Student: The target is a TusA family sulfurtransferase from Piscirickettsiaceae: MPSIKEHNPKEIIDATGLKCPMPVIKLQQAVRKLAEGEIVSIIFTDPGAEKDIKMWSKINRHHVIESLEEQTQALTSYQIFIKVKSTS

The starting design is an 89-residue minibinder: MEEEEEDREELEAMIMLANIFHEYASALRSKRTRKFNEAYEKFLSLAEEIKNDDDNFPERLEELRKIFDDLLDALDALDEGEEEGEEEG

Modelled complex:
């Protein structure tokens, strides 16, 4: 499955099963430990969290690289890849 | 031109995120939300001033971004658990 490593994220956050705002909070905490230009990915199942994460990324000048949706088991999972603090 | 519209959208987005984080902090059973609440109130006060002051909007938005960073630091401190060690004095 080389496609899931296409962006080579430094960290992958498992926020599955968490409701808003927990996915975006976990993302904020993880990104604080990353350097500019590094990539983080977050996996979540609450569709409302996608909006929170994209809004959070815009405010903090991060760059959303790609958003993916996967149907696994009986659940839809979402994954977003974010490049930390791109220069504006 | 279009930059002013983007800045207003950013202002609204920061306000929405701050309110989301405030709801999270309010739902916590931790008593250590005081630092967060202080940062939140400071953020809201400036955000409201900026909404009413179109003349200084870009410069004041940068100031608000710094206060938003303080809010994010306070959010992280809620998870660090500073609350329970100090009440024992």
């Amino acid at each position: 499955m080389p496609s899931i490593k296409e962006h080579n994220p430094k960290e992958i956050i498992d926020a599955t099963g968490l409701k808003c705002p927990m996915p975006v909070i976990k993302l904020q905490q993880a990104v604080r430990k990353l350097a500019e230009g590094e990539i983080v990915s977050i996996i979540f199942t609450d569709p409302g969290a996608e909006k929170d994460i994209k809004m959070w990324s815009k405010i903090n000048r991060h760059h959303v690289i790609e958003s993916l949706e996967e149907q696994t088991q009986a659940l839809t999972s979402y994954q977003i890849f974010i490049k930390v603090k791109s220069t504006s | 031109m279009e930059e002013e519209e983007e800045d207003r959208e950013e202002l609204e987005a920061m306000i929405m995120l701050a309110n989301i984080f405030h709801e999270y902090a309010s739902a916590l059973r931790s008593k250590r939300t005081r630092k967060f609440n202080e940062a939140y109130e400071k953020f809201l006060s400036l955000a409201e001033e900026i909404k009413n002051d179109d003349d200084n909007f870009p410069e004041r938005l940068e100031e608000l971004r710094k206060i938003f960073d303080d809010l994010l630091d306070a959010l992280d401190a809620l998870d660090e658990g500073e609350e329970e060690g100090e009440e024992e004095g």

How does it sit?

Tutor: Every structure and change in binding here is computed, not measured. On the binder's first helix, Ala13, Met14, Met16 and Leu17 cover the target's Met55, Trp56 and Ile59, while Ile20, Phe21 and Tyr24 meet its Pro21, Met22 and Ile25. The binder's third helix adds Phe68, Leu72 and Leu75, with salt bridges around the edges. Each mutant is compared with the parent, the best design so far.

Student: I'm considering ordering Tyr24→Phe. Does it bind better or worse than the parent?

Tutor: Worse; predicted binding drops. Tyr24 rests against the target's Pro21, Met22 and Ile25, and the mutant has no reliable pose. Only a hydroxyl is removed, and these contacts don't explain why that matters.

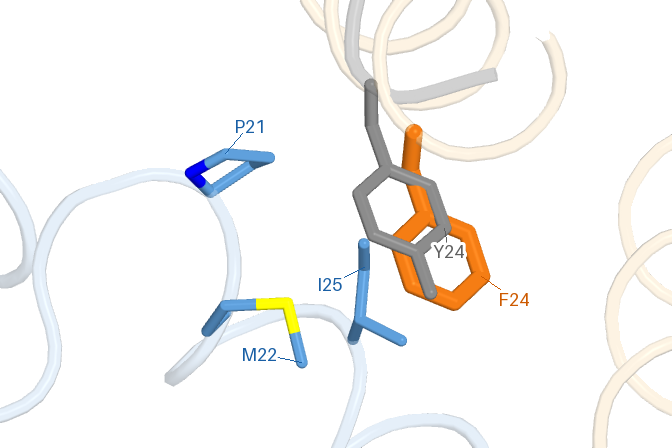
Tyr24→Phe near the target's Pro21, Met22 and Ile25, with the old side chain gray, the new one orange and target residues blue. Each close-up shows one of several predicted models, with close polar atoms joined by dashes; the text counts only contacts that most of the models share.

Student: Does Leu17→Ile leave binding unchanged?

Tutor: Yes, essentially, in the prediction. Leucine touches the target's Met55 and Trp56. Isoleucine also reaches Asp52 and Ile59, while the binder's Ala13 loses Ile59. A similarly sized hydrophobic side chain seems to serve equally well.

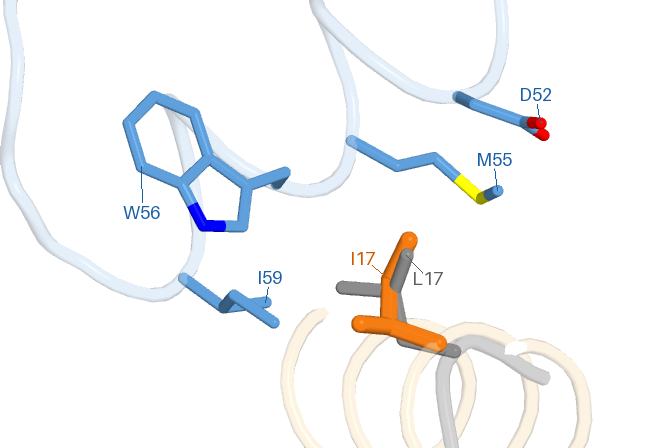
Leu17→Ile with the target's Asp52, Met55, Trp56 and Ile59.

Student: True or false: Leu17→Glu makes the binder weaker.

Tutor: True, it is predicted to weaken, and no convincing complex forms. Burying a carboxylate against the target's Met55 and Trp56, close to its negative Asp52, is probably costly.

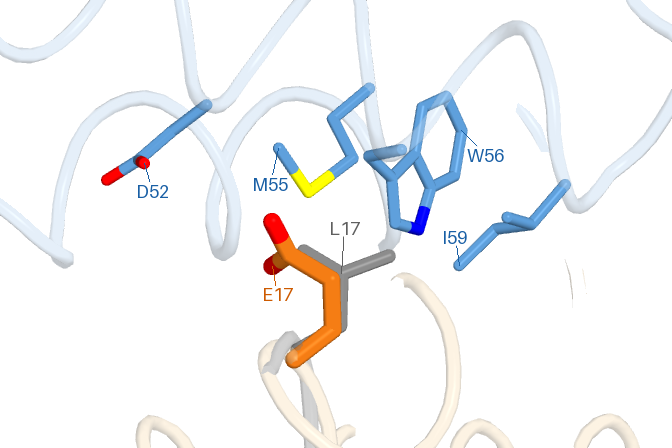
Leu17→Glu beside the target's Asp52, Met55, Trp56 and Ile59.

Student: Where does Glu10→Gln land relative to the parent?

Tutor: On par, as modelled. This first-helix glutamate touches the target's Ile59 and pairs with Arg61; glutamine leans on Lys58 instead. That salt bridge appears dispensable.

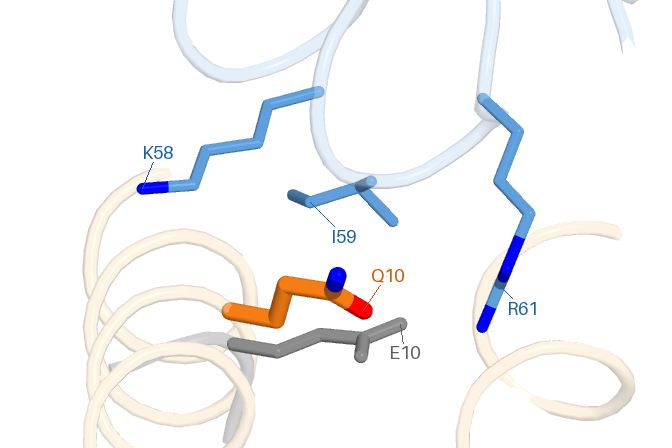
Glu10→Gln near the target's Lys58, Ile59 and Arg61.

Student: Suppose Leu75→Phe were introduced. What would happen to binding?

Tutor: It is predicted to improve, so this becomes the parent. Leucine meets only the target's Ile25, whereas the larger ring spans Ile25 and Gln28, plausibly filling spare room. The binder's Phe21 also gains Gln28 and Asp76 forms a backbone hydrogen bond with the target's Arg32, though Tyr24 lets go of Pro21.

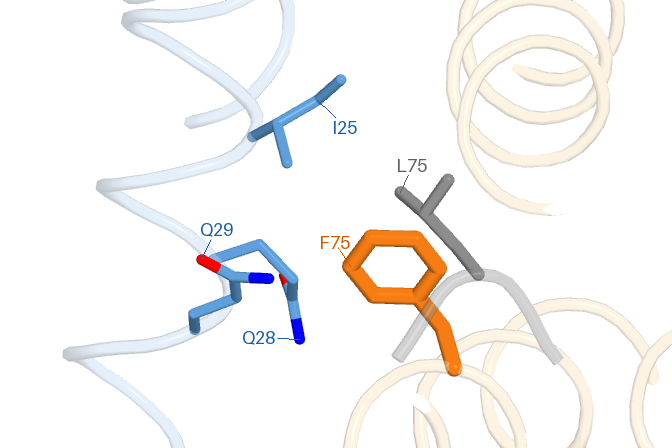
Leu75→Phe with the target's Ile25, Gln28 and Gln29.

Student: Should I expect Glu10→Ser/Leu17→Ile/Glu87→Asp to bind better or worse?

Tutor: Worse, by prediction. Ser10 only grazes the target's Ile59, Ile17 lacks the Ile59 contact leucine now makes, and loop position 87 stays free. The pose shifts, taking the binder's Phe21 and Phe75 off the target's Gln28. Ile17 was tolerated earlier, making the small serine a suspect, but nothing isolates it.

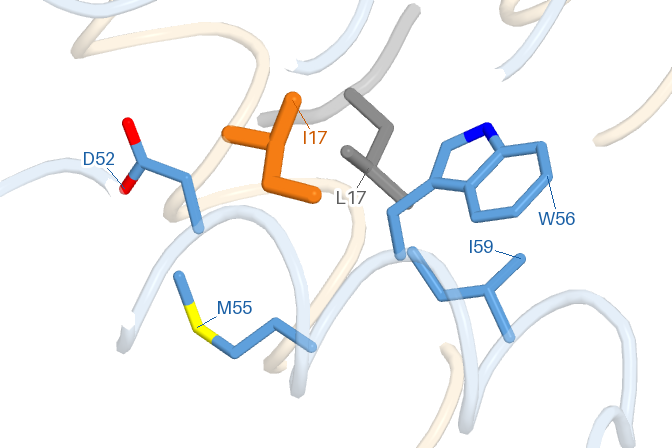
Leu17→Ile, one of this mutant's changes, by the target's Asp52, Met55, Trp56 and Ile59.

Student: Is binding unchanged by Arg65→Asp?

Tutor: Yes, computed binding holds level. On the third helix, Arg65 sits near the target's like-charged Arg61, and aspartate turns that into a salt bridge. Water may screen these charges enough that the swap earns little.

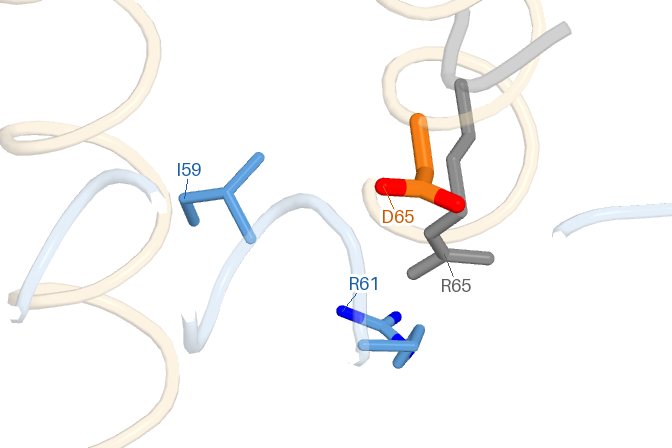
Arg65→Asp near the target's Ile59 and Arg61.

Student: True or false: Glu10→Ile weakens binding.

Tutor: False, predicted binding strengthens, and Ile10 joins Phe75 in the parent. Where glutamate touched the target's Ile59, isoleucine lies against Lys58 and Arg61, whose long carbon chains may suit a hydrophobic partner. The pose shifts too: the binder's Asp7 pairs with Arg61, Leu17 reaches Asp52, and Arg65 escapes its repulsion, although Tyr24 leaves the target's Ile25.

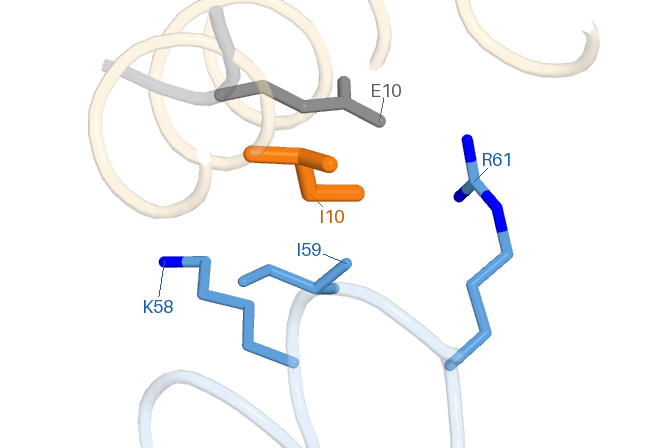
Glu10→Ile with the target's Lys58, Ile59 and Arg61.

Student: Where does Asp7→Leu/His22→Phe/Arg65→Lys land?

Tutor: Level with the parent in predicted binding. Leu7 gives up the salt bridge to the target's Arg61, and binder position 22 has no lasting contact either way. Lys65 preserves arginine's contact with the target's Ile59 and hydrogen bond to Asn60, as a similarly long, positive side chain might.

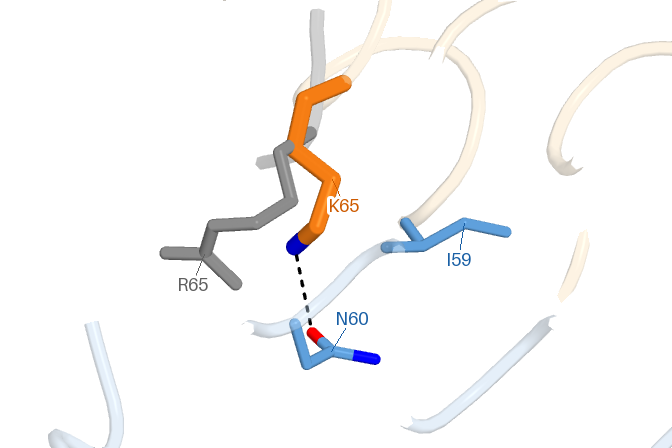
Arg65→Lys, from this mutant, beside the target's Ile59 and Asn60.

Student: Suppose Tyr24→Phe were made in this parent. What then?

Tutor: Little change is expected. Tyr24 now touches only the target's Pro21, and phenylalanine does the same. The mutation hurt the starting design, so its cost evidently depends on the rest of the interface.

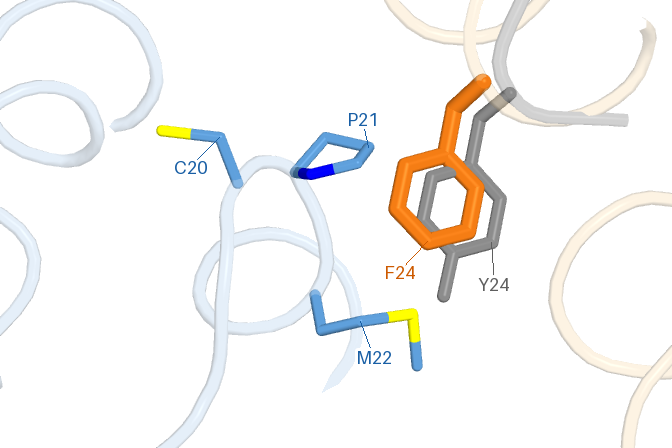
Tyr24→Phe near the target's Cys20, Pro21 and Met22.

Student: If I ordered Phe21→Val/Tyr24→Glu/Arg65→Lys, would it bind better or worse?

Tutor: Neither; the prediction is about the same. Phe21 covers the target's Pro21, Val24 and Ile25, while valine keeps only Pro21. Glu24 still touches that proline, and Lys65 holds the target's Ile59 and Asn60. This parent apparently manages without either ring.

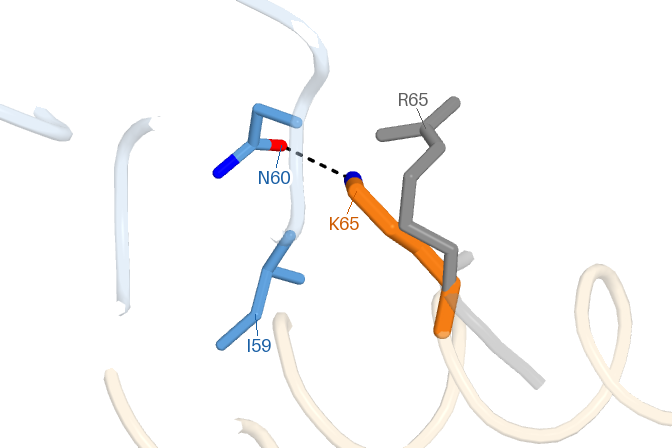
Arg65→Lys, one of the mutations here, with the target's Ile59 and Asn60.

Student: Does Asp73→Met leave binding as it is?

Tutor: Yes, as computed. The third-helix aspartate forms a salt bridge with the target's Arg32, whereas methionine merely brushes Arg32 and Gln28. The binder's Asp79 gains the target's Met22. Another peripheral charge pair looks optional.

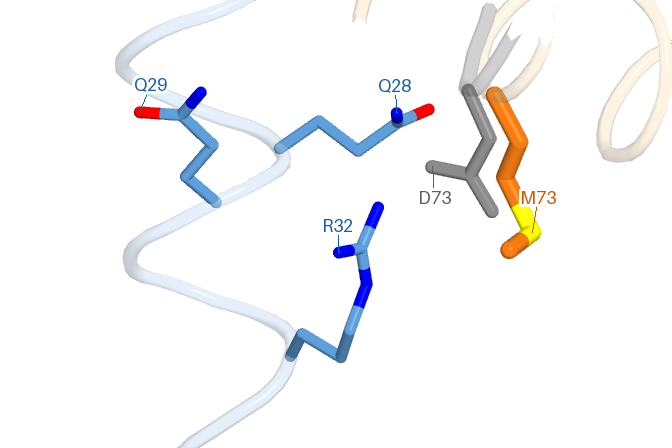
Asp73→Met by the target's Gln28, Gln29 and Arg32.

Student: True or false: Leu17→Lys/Tyr24→Phe/Asp76→Thr gives a weaker binder.

Tutor: True, far weaker in the prediction, with no dependable pose. In the parent, Leu17 nestles among the target's Asp52, Met55, Trp56 and Ile59, and Asp76 touches Ile25 and hydrogen-bonds to Gln29. Phe24 alone was tolerated here, so a buried lysine is the likeliest cause, though Thr76 may contribute.

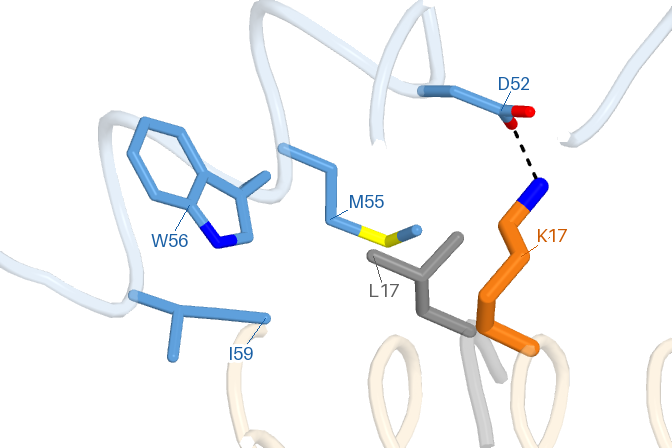
Leu17→Lys, from this mutant, among the target's Asp52, Met55, Trp56 and Ile59.

Student: Where does Glu6→Arg/Ile10→Thr/Leu17→Ala fall against the parent?

Tutor: Far below it in predicted binding, and its placement is uncertain. Glu6 had no stable contact, but Ile10 covered the target's Lys58 and Arg61, and Leu17 the patch around Trp56. Shrinking both probably strips away hydrophobic packing, though the mutations can't be separated.

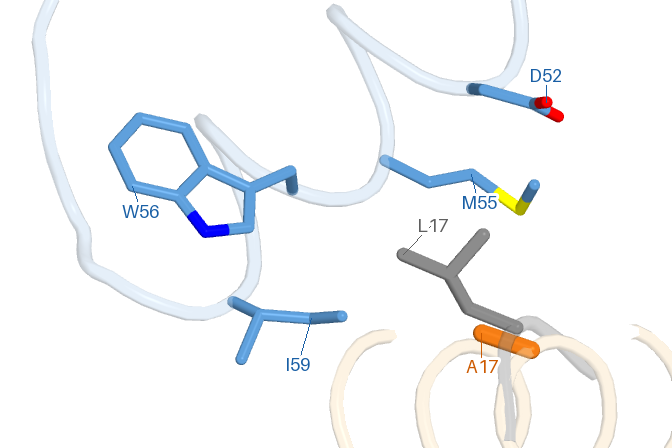
Leu17→Ala, with the mutant laid onto the parent's pose, near the target's Asp52, Met55, Trp56 and Ile59.

Student: What would Arg60→Asn/Arg65→Lys/Asp76→Ala do to binding?

Tutor: Probably little, the prediction says. Binder position 60 makes no regular contact before or after, and Lys65 again retains the target's Ile59 and Asn60. Ala76 loses the hydrogen bond to the target's Gln29 and hardly reaches Ile25, suggesting those contacts contribute little.

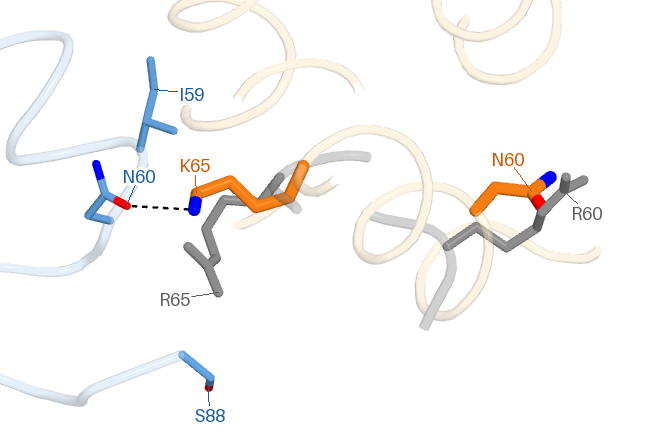
Arg65→Lys and Arg60→Asn, with the target's Ile59, Asn60 and Ser88.

Student: I'm weighing an order for Asp7→Leu alone. Better or worse?

Tutor: Neither; modelled binding stays about the same. Leucine scarcely meets the target's Arg61, aspartate's salt-bridge partner, while the binder's Asp79 picks up the target's Met22. That bridge seems unnecessary for the advantage Ile10 brought.

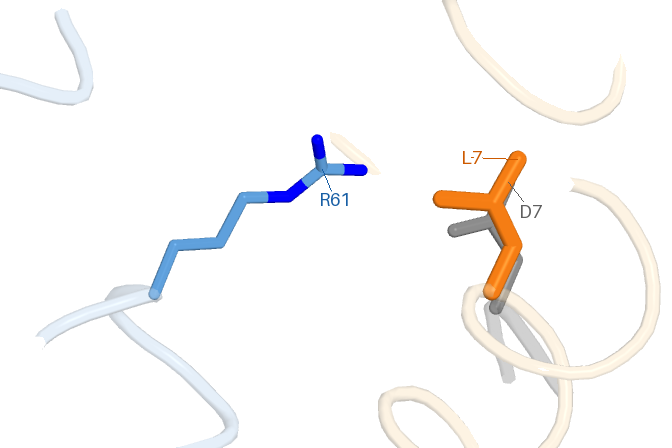
Asp7→Leu beside the target's Arg61.

Student: Does Phe21→Trp leave binding unchanged?

Tutor: No, predicted binding falls sharply. Phenylalanine touches the target's Pro21, Val24 and Ile25; tryptophan keeps only Pro21, and the binder's Phe75 loses the target's Met22. Valine shed the same contacts at position 21 in a tolerated mutant, so excess bulk is the more plausible problem.

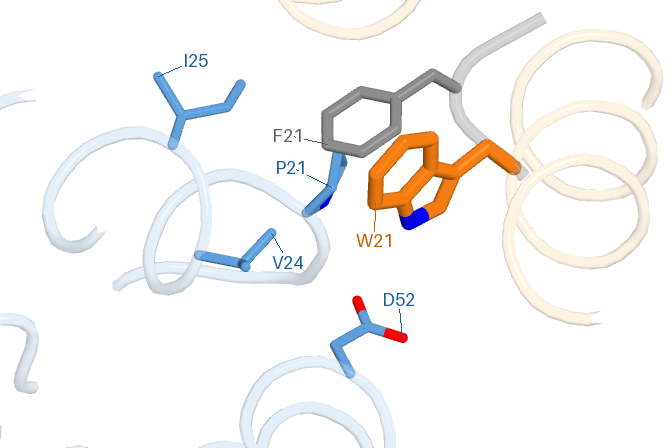
Phe21→Trp near the target's Pro21, Val24, Ile25 and Asp52.

Student: True or false: Met1→Ser/Asp7→Leu/Asp79→Tyr weakens the binder.

Tutor: False, it is predicted to bind more strongly, and all three carry forward. Position 1 stays off the interface, and Leu7 drops the bridge to the target's Arg61. Asp79 only skimmed the target's Met22, but tyrosine settles against it, replacing Phe75 there. The binder's Tyr24 and Asp73 gain hydrogen bonds to the target's Asp52 and Gln28, respectively. Leu7 alone was neutral, so an aromatic ring on methionine is the likely benefit, although Tyr79 is never tried alone.

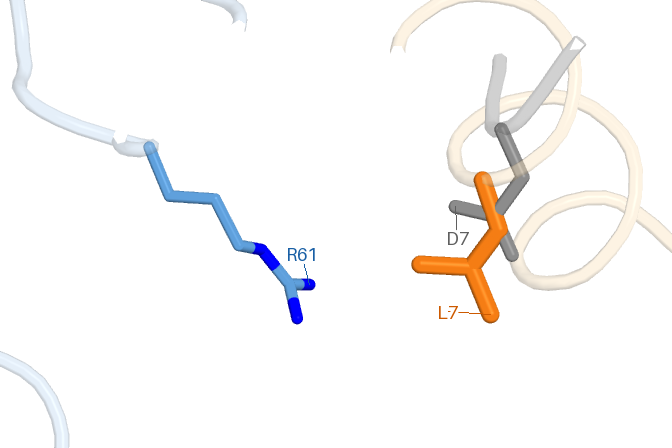
Asp7→Leu, one of this mutant's changes, by the target's Arg61.

Student: Where does Asp76→Ala land relative to this parent?

Tutor: On par by prediction, so the parent stays. Alanine largely gives up aspartate's contact with the target's Ile25 and its hydrogen bond to Gln29. The binder's Asp69 takes over from Asp73 in bonding to the target's Gln28, suggesting an adaptable polar edge.

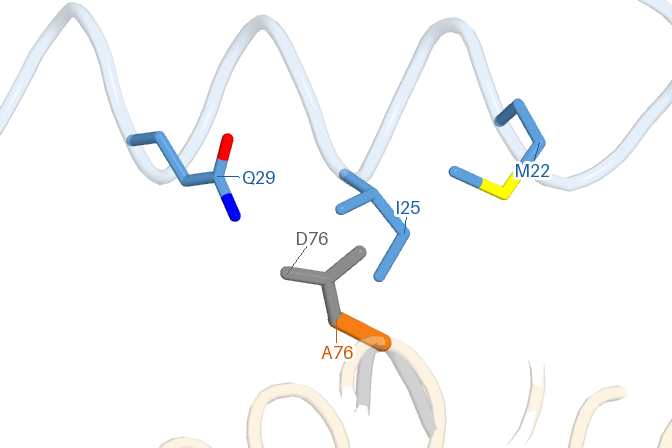
Asp76→Ala with the target's Met22, Ile25 and Gln29.

Student: Which design is best overall?

Tutor: The one carrying Met1→Ser/Asp7→Leu/Glu10→Ile/Leu75→Phe/Asp79→Tyr: SEEEEELREILEAMIMLANIFHEYASALRSKRTRKFNEAYEKFLSLAEEIKNDDDNFPERLEELRKIFDDLLDAFDALYEGEEEGEEEG

It is predicted to bind far better than the starting design, with a confidently modelled interface.

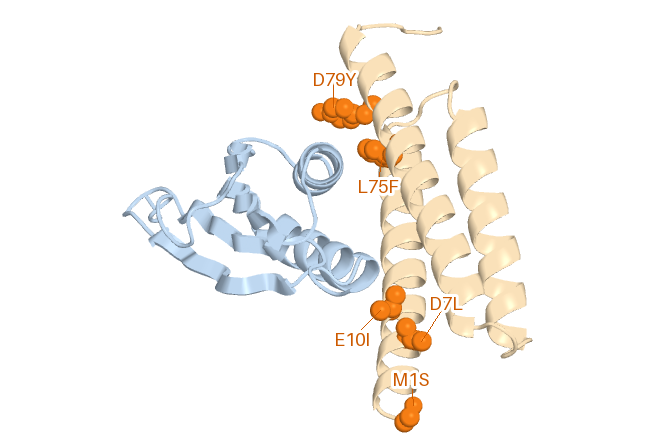
The final complex, target pale blue and binder pale orange, with side chains that differ from the start as orange spheres.

Student: So what does this target want from a binder?

Tutor: The predictions favor hydrophobic cover for two patches. At the target's Met55, Trp56 and Ile59, binder position 17 wants a medium aliphatic side chain such as leucine, supported by Ala13, Met14, Met16 and Phe68, with isoleucine at 10 against the target's Lys58 and Arg61. At the target's Pro21, Met22 and Ile25, they favor phenylalanine at binder position 75 and probably tyrosine at 79, alongside Phe21 and Leu72. Tyr24 is worth keeping, though its importance varies with the parent. Avoid charge at 17, tryptophan at 21, and probably small side chains at 10 and 17. Polar contacts from binder positions 7, 65, 73 and 76 can change with little predicted effect.